# Side-chain swaps in a minibinder against a Bacillales isochorismatase

The target is an isochorismatase from Bacillales.

Target sequence: MKMKALLVLDMQKGILECKDFSVEKELITNVIEKFKTENEPIIFLKHRDDNPESTLYYESIGSELVEEYTGYADYIVEKTTPSTFKETGVEEILTKHQVDHVVIVGFNTEY

Starting minibinder: QRLRVLEPVADVTGDDGAAEETAEGLALLEADPAFRSAFREALRWFRRRAREEGERKRLEFIVVEPLLRR

Computed backbone of the complex, before any changes:
Amino acid sequence: MKMKALLVLDMQKGILECKDFSVEKELITNVIEKFKTENEPIIFLKHRDDNPESTLYYESIGSELVEEYTGYADYIVEKTTPSTFKETGVEEILTKHQVDHVVIVGFNTEY
Amino acid sequence: QRLRVLEPVADVTGDDGAAEETAEGLALLEADPAFRSAFREALRWFRRRAREEGERKRLEFIVVEPLLRR
């Protein structure tokens, strides 16, 4: 059976709560809910920053997923570089679920 | 505000015949290096898996553009 997986990038408080992104979040939530309805794996990636001055400092509130998404995540993995796959455990998850179709979702942060 | 669906962005069965659409997808993601990197790594991973398993793999990309704000 074919299995889809959803990768959701960087839906963290330090990124999303500085402005009103409620419309953008709703669009992403609609994608997430489609995967939930189909019982397909949803993997959230969080950027981890070890710099205490960073809005994404790993011990700060800014590093946390926006709370409405914590109930959707089947997996939460951390990355310290732009790399989604390197040393994050994502490859193991995709293999475990025999994934042959990946959807990557997020929004452009050009602001 | 725009939702852009880049589907299918790549059809990876040992052939990247969607390379033209992939380049277009990367242009849309230029302002976000993490997003661009995630796309390239997913595509590279699926190319490797498609060669090893001989199966068609599919990569889709959904981009939500924020509203222009001040």

Every structure and binding outcome here comes from computation, and none has been measured.

## 1. Trp45Phe/Arg69Glu

Our calculations indicate that Trp45Phe/Arg69Glu disfavors complex formation. The candidate shrinks an aromatic ring in the binder's second helix and reverses a charge in its tail. Neither it nor the starting design can be placed reliably on the target, so contacts offer no explanation. The starting design remains the parent.

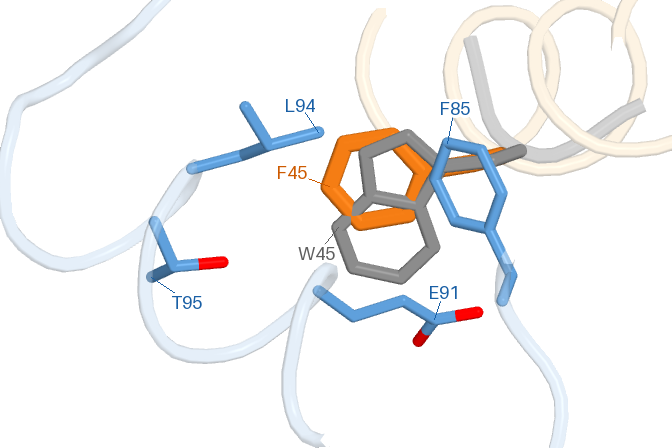
Trp45Phe with target Phe85, Glu91, Leu94 and Thr95, in the close-up colors of gray for the old side chain, orange for the new and blue for the target. Only one of the repeated predictions is pictured each time, with dashes for its possible hydrogen bonds; the description keeps to bonds found in a majority of the models.

## 2. Ala34Ile/Ala42Lys

For the Ala34Ile/Ala42Lys variant, predicted affinity declines. Two small side chains in the second helix give way to a branched hydrocarbon and a long cation. Docking remains uncertain, neither swap can be singled out, and both are dropped.

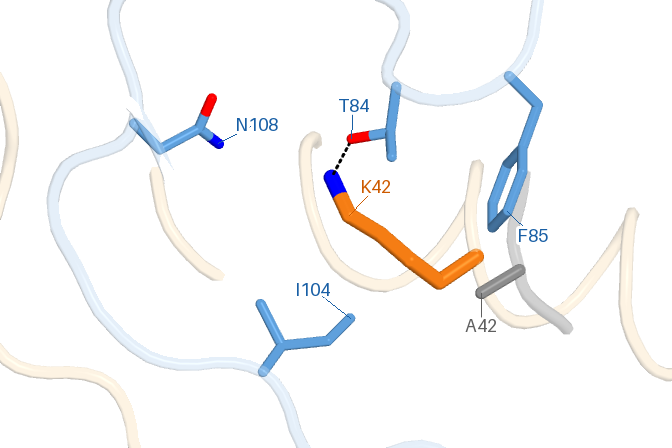
Ala42Lys with target Thr84, Phe85, Ile104 and Asn108.

## 3. Phe46Tyr/Arg58Tyr/Leu67Phe

Taken as a set, Phe46Tyr/Arg58Tyr/Leu67Phe appears in the model to disfavor binding. It adds a hydroxyl to the second helix, removes a charge from the third strand and puts a ring in the tail. With no dependable complex to inspect, the cause is unknown. The parent stays.

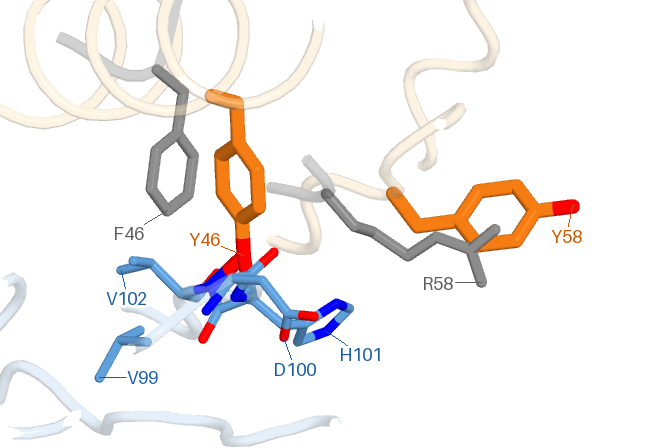
Arg58Tyr and Phe46Tyr with target Val99, Asp100, His101 and Val102.

## 4. Ala38Pro/Leu59Glu

The Ala38Pro/Leu59Glu variant shows poorer predicted binding and is discarded. Proline may disrupt the second helix, while glutamate puts a charge at a hydrophobic position in the third strand. Either could be costly, but the binding mode is too uncertain to tell.

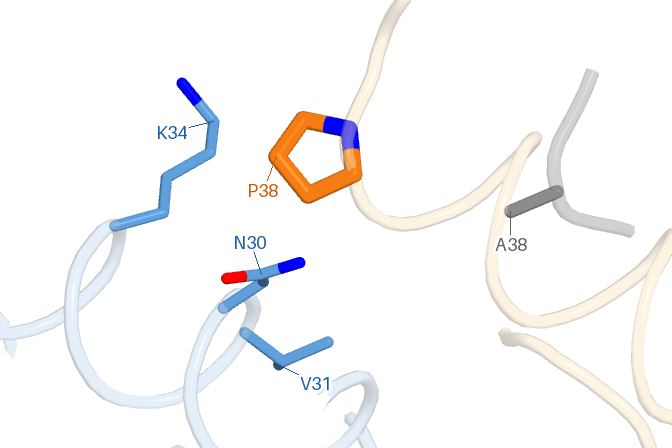
Ala38Pro with target Asn30, Val31 and Lys34, the old binder superposed on the new pose.

## 5. Ser37Phe/Pro66His

For Ser37Phe/Pro66His, the model reports impaired binding. The second helix gains a bulky ring, and the third strand loses proline's backbone constraint. Again no trustworthy contacts explain the result, and the parent is kept.

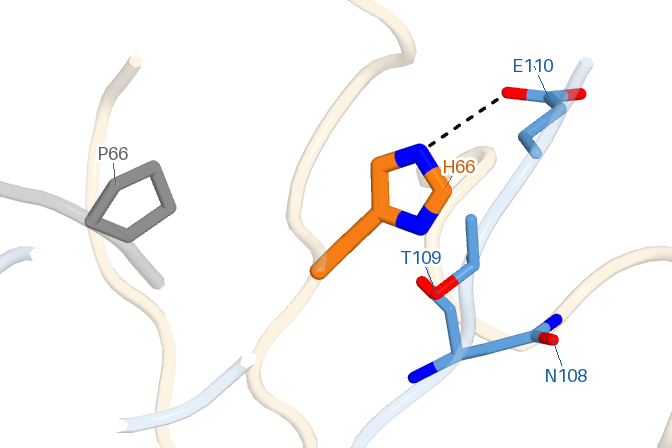
Pro66His with target Asn108, Thr109 and Glu110, the old binder superposed on the new pose.

## 6. Lys57Glu

Our calculations indicate that Lys57Glu disfavors complex formation. This charge reversal in the third strand leaves the binder's placement unresolved, so any electrostatic explanation would be a guess. Lysine stays.

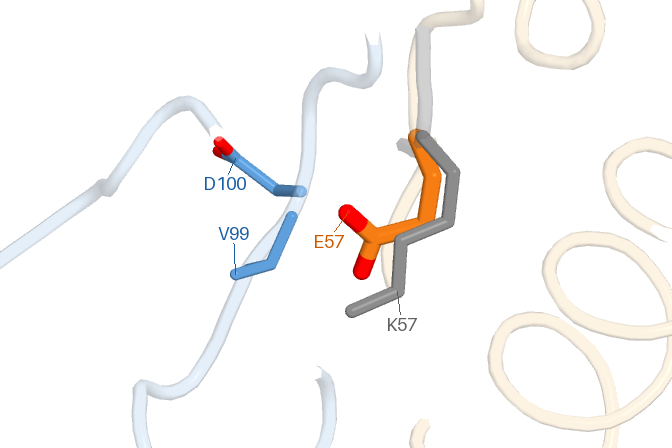
Lys57Glu with target Val99 and Asp100.

## 7. Phe46Met/Val64Ile

For the Phe46Met/Val64Ile variant, predicted affinity improves, and a well-defined complex emerges. From the second helix, Met46 rests against target Asp100 and Val102. In the third strand, Ile64 meets target Glu24, Leu27, Ile28 and Phe107, while its backbone hydrogen-bonds to Gly106 and Asn108.

Flexible methionine may fit where a rigid ring does not, and isoleucine suits both a strand and a largely hydrophobic patch. This comparison cannot divide the credit. The candidate becomes the parent.

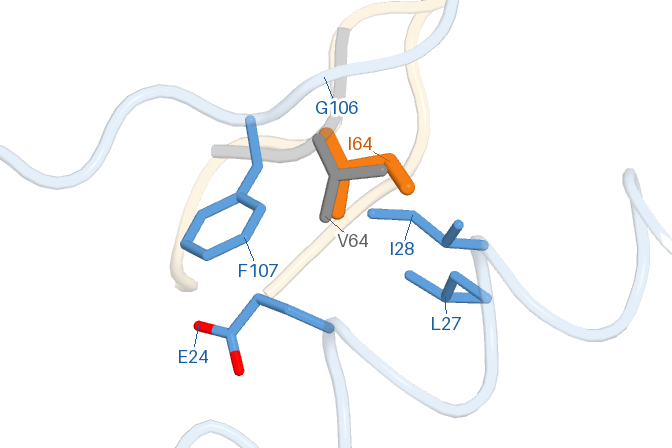
Val64Ile with target Glu24, Leu27, Ile28, Gly106 and Phe107.

## 8. Arg2Lys/Glu41Gly/Leu68Ala

Taken together, Arg2Lys/Glu41Gly/Leu68Ala appears binding-neutral in the model. Near the binder's N-terminus, Lys2 grazes target Leu27, where arginine has no lasting contact. In the second helix, Gly41 gives up glutamate's contact with target Ser83 and only brushes Phe85 and Glu91. In the tail, Ala68 loses leucine's contact with target Tyr111. The lost contacts may matter little, or the effects may cancel. The parent is retained.

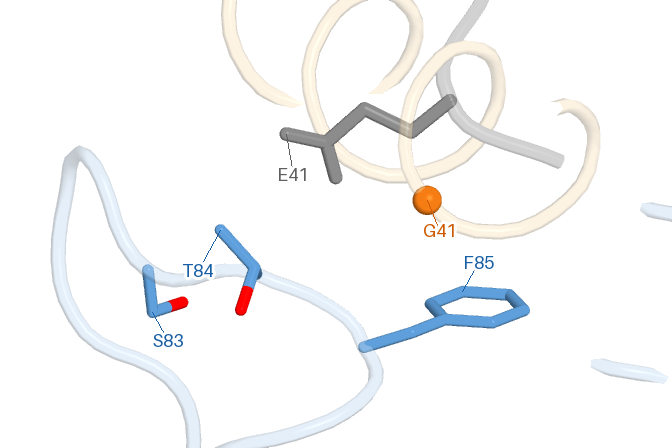
Glu41Gly with target Ser83, Thr84 and Phe85.

## 9. Trp45Phe

The Trp45Phe variant shows better predicted binding. Both rings lie against target Phe85, Glu91 and Leu94, so the smaller one may simply fit more comfortably and let the helix settle. Elsewhere, binder Arg49 gains a hydrogen bond to the backbone of target Val99, although binder Glu55 comes near the similarly charged target Asp100.

The same swap appears in candidate 1, with Arg69Glu and on a different parent, so that result does not predict its effect here. Phe45 is carried forward.

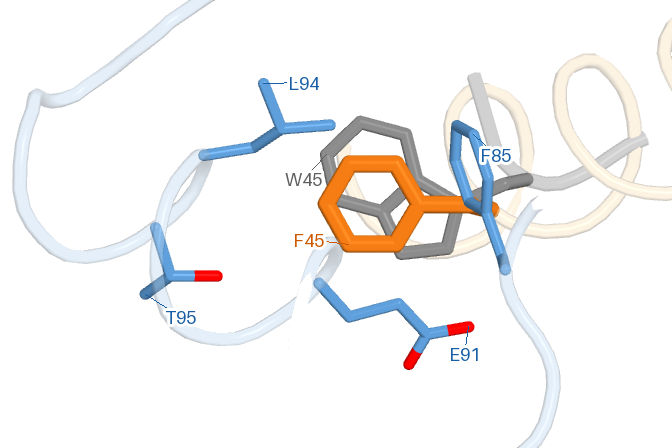
Trp45Phe with target Phe85, Glu91, Leu94 and Thr95.

## 10. Phe45His/Glu60Tyr

For Phe45His/Glu60Tyr, the model reports severely impaired binding, and the complex loses its definition. Polar histidine is probably a poor partner for target Phe85 and Leu94. In the parent's third strand, Glu60 hydrogen-bonds to target His101, lies against Val103 and pairs its backbone with Val102 and Ile104. A bulky tyrosine could upset that arrangement. Either swap may be responsible, and neither is kept.

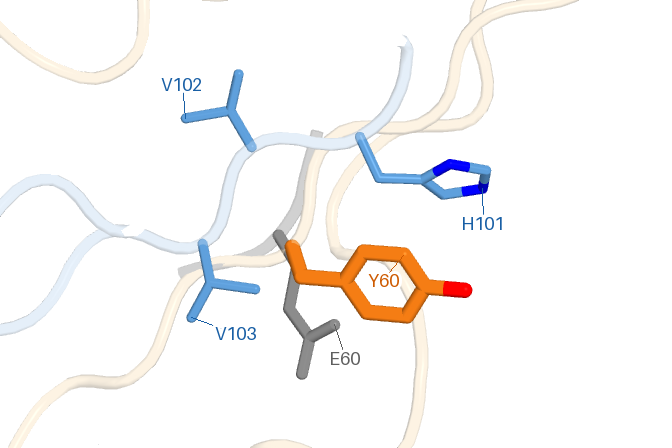
Glu60Tyr with target His101, Val102 and Val103.

## 11. Ser37Glu/Met46Ala/Arg48Asn

Our calculations indicate that Ser37Glu/Met46Ala/Arg48Asn strongly disfavors complex formation. All lie in the second helix, where the parent's Ser37 touches target Pro82, Met46 covers Asp100 and Val102, and Arg48 forms a salt bridge with Glu91. The candidate has no reliable docking position. Losing both nonpolar bulk and a charge pair is a plausible cause, though the effects cannot be separated. The parent stands.

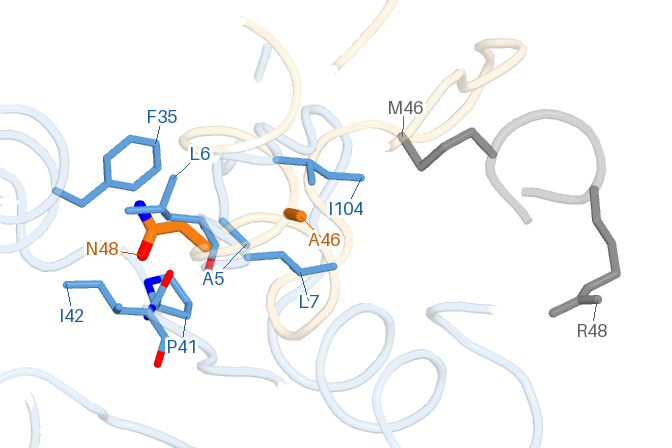
Met46Ala and Arg48Asn with target residues including Leu7, Phe35, Ile42 and Ile104, the variant superposed on the earlier design's pose.

## 12. Arg58Gln

For the Arg58Gln variant, predicted affinity declines sharply. Glutamine preserves this strand position's backbone bonds to target Asp100 and Val102 and its contact with His101, and even adds a hydrogen bond to His101. The contacts therefore do not explain the loss. Arginine's charge may help near the acidic target Asp100, or may support the binder's own fold. Arg58 stays.

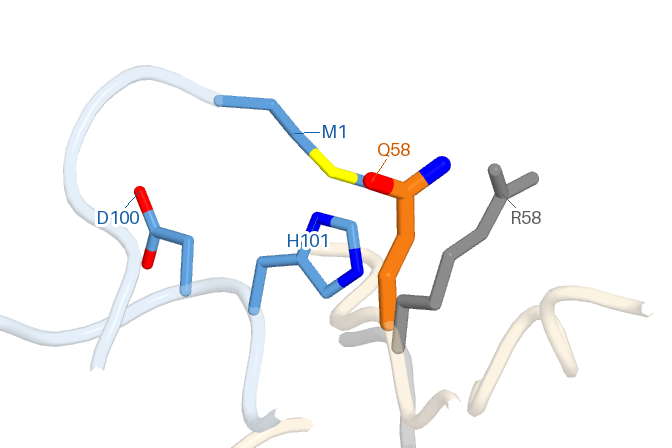
Arg58Gln with target Met1, Asp100 and His101.

## 13. Phe35Leu/Ala42Val/Phe45Met

Taken as a group, Phe35Leu/Ala42Val/Phe45Met appears in the model to disfavor binding heavily. Along the second helix, Leu35 keeps target Gly106 but loses Leu9 and Phe107. Val42 reaches beyond target Phe85 to Val102 and Ile104, while Met45 trades Phe85 for Val90 and retains Glu91 and Leu94.

Binder Glu41 and Arg49 also gain contacts with target Thr84 and Leu94, respectively, and binder Glu55 no longer crowds target Asp100. These apparent gains do not compensate. Lost contact between aromatic rings is a possible cause, as is crowding by valine. The candidate is set aside.

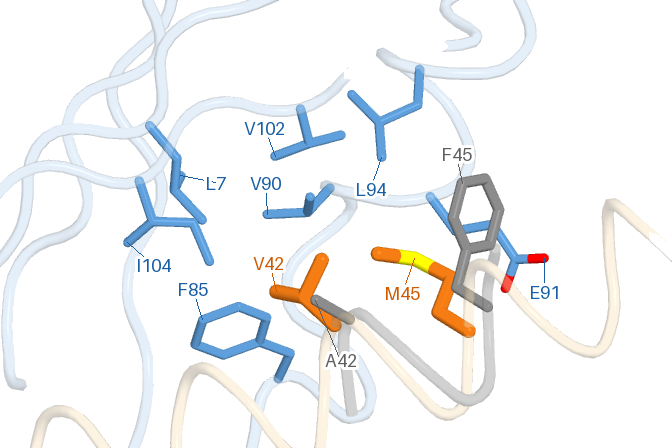
Phe45Met and Ala42Val with target Leu7, Phe85, Val90, Glu91, Leu94, Val102 and Ile104.

## 14. Pro33Ala

The Pro33Ala variant shows poorer predicted binding. Neither residue makes a persistent target contact, and neighboring binder Asp32 actually gains one with target Asn108, so the interface does not account for the result. Proline may help define the start of the second helix. It is retained.

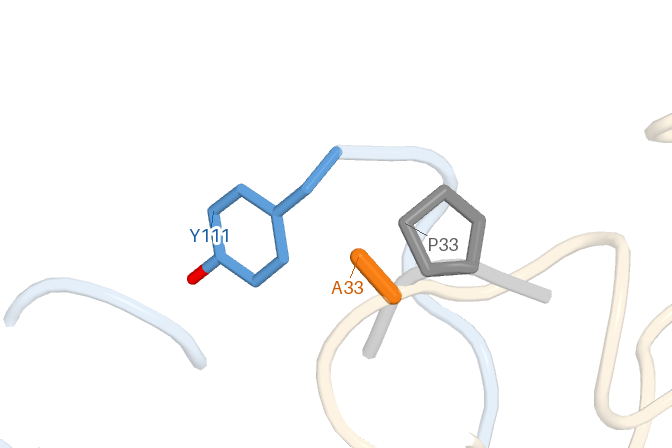
Pro33Ala with target Tyr111.

## 15. Ile64Val

For Ile64Val, the model reports impaired binding. Valine keeps the backbone bonds to target Gly106 and Asn108 and still meets Glu24, Leu27 and Phe107, but no longer reaches Ile28. This reversal isolates one swap from candidate 7 and suggests that isoleucine's extra carbon helps fill the hydrophobic patch. Ile64 stays.

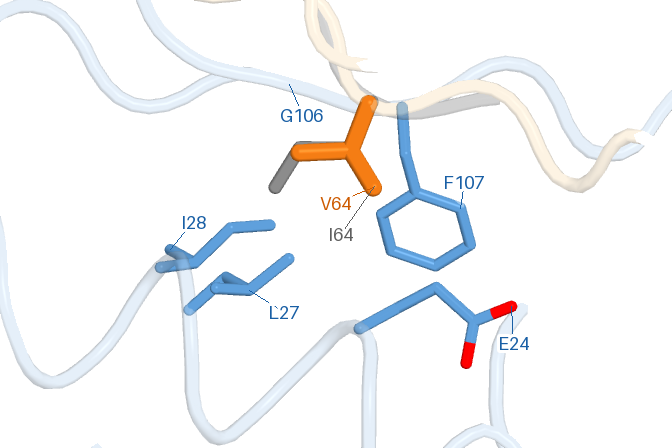
Ile64Val with target Glu24, Leu27, Ile28, Gly106 and Phe107.

## 16. Ala31Gly/Ala34Val/Ala38Leu

Our calculations indicate that Ala31Gly/Ala34Val/Ala38Leu favors complex formation. Position 31, in a loop, and position 34, in the second helix, have no lasting target contact before or after. Farther along that helix, Ala38 lightly touches target Thr84 and Ile104, and leucine extends this light contact to Leu9 and Pro82. Meanwhile, binder Ser37 parts from target Pro82, and binder Met46 from target Asp100.

Leucine may fill a mostly nonpolar gap, but the other swaps could contribute through the binder's shape. All are carried forward.

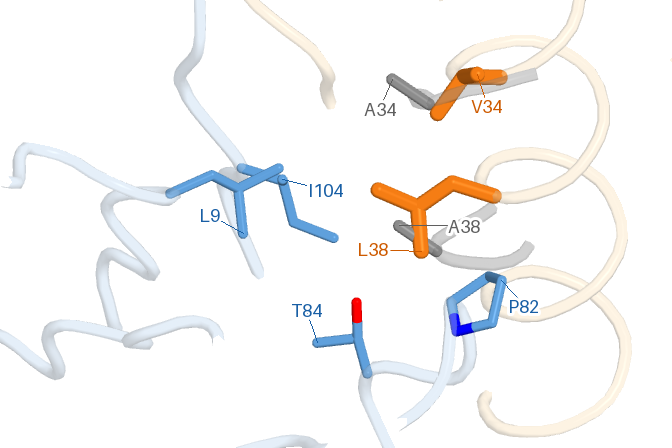
Ala38Leu and Ala34Val with target Leu9, Pro82, Thr84 and Ile104.

## What the target asks of a binder

Candidate 16 is the best design overall. It differs from the start by Ala31Gly/Ala34Val/Ala38Leu/Trp45Phe/Phe46Met/Val64Ile, with far better predicted binding and a confidently modelled interface.

Final sequence: QRLRVLEPVADVTGDDGAAEETAEGLALLEGDPVFRSLFREALRFMRRRAREEGERKRLEFIVIEPLLRR

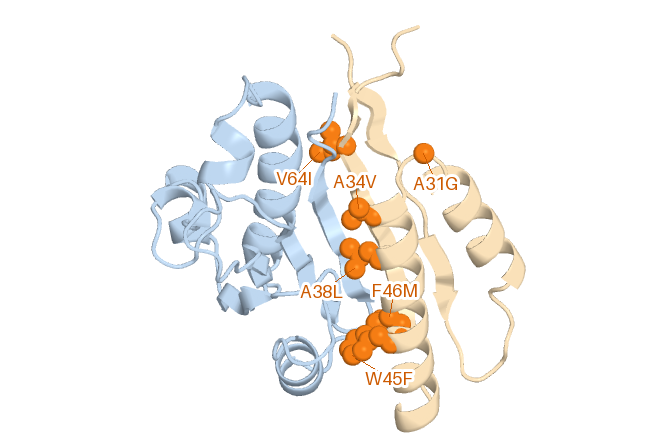
The final complex, with the target pale blue, the binder pale orange and side chains that differ from the start as orange spheres.

The predictions favor a binder that pairs a strand with the target's own and lays a helix alongside. Binder Arg58, Glu60, Ile62 and Ile64 form backbone hydrogen bonds along target Asp100 to Asn108. On this strand, position 58 prefers arginine to glutamine, and position 64 prefers isoleucine to valine, probably because it reaches target Ile28. Glu60 offers a polar partner to target His101, and Ile62 covers target Val31, Val103 and Val105.

On the helix, the favored design places Phe35 against target Leu9 and Phe107, Phe45 against Phe85 and Leu94, and Met46 against Val102. Binder Arg48 pairs with target Glu91, and binder Arg49 bonds to the backbone of target Val99. Of these helix positions, only 45 is tested alone, and there phenylalanine outperforms tryptophan. Leu38 has support only together with Gly31 and Val34.

The predictions argue against replacing Pro33 with alanine, Arg58 with glutamine or Ile64 with valine. They also disfavor combinations that remove the helix's phenylalanines or strip away Met46 and Arg48. An added hydrogen bond or nonpolar contact is not enough on its own to indicate a better design.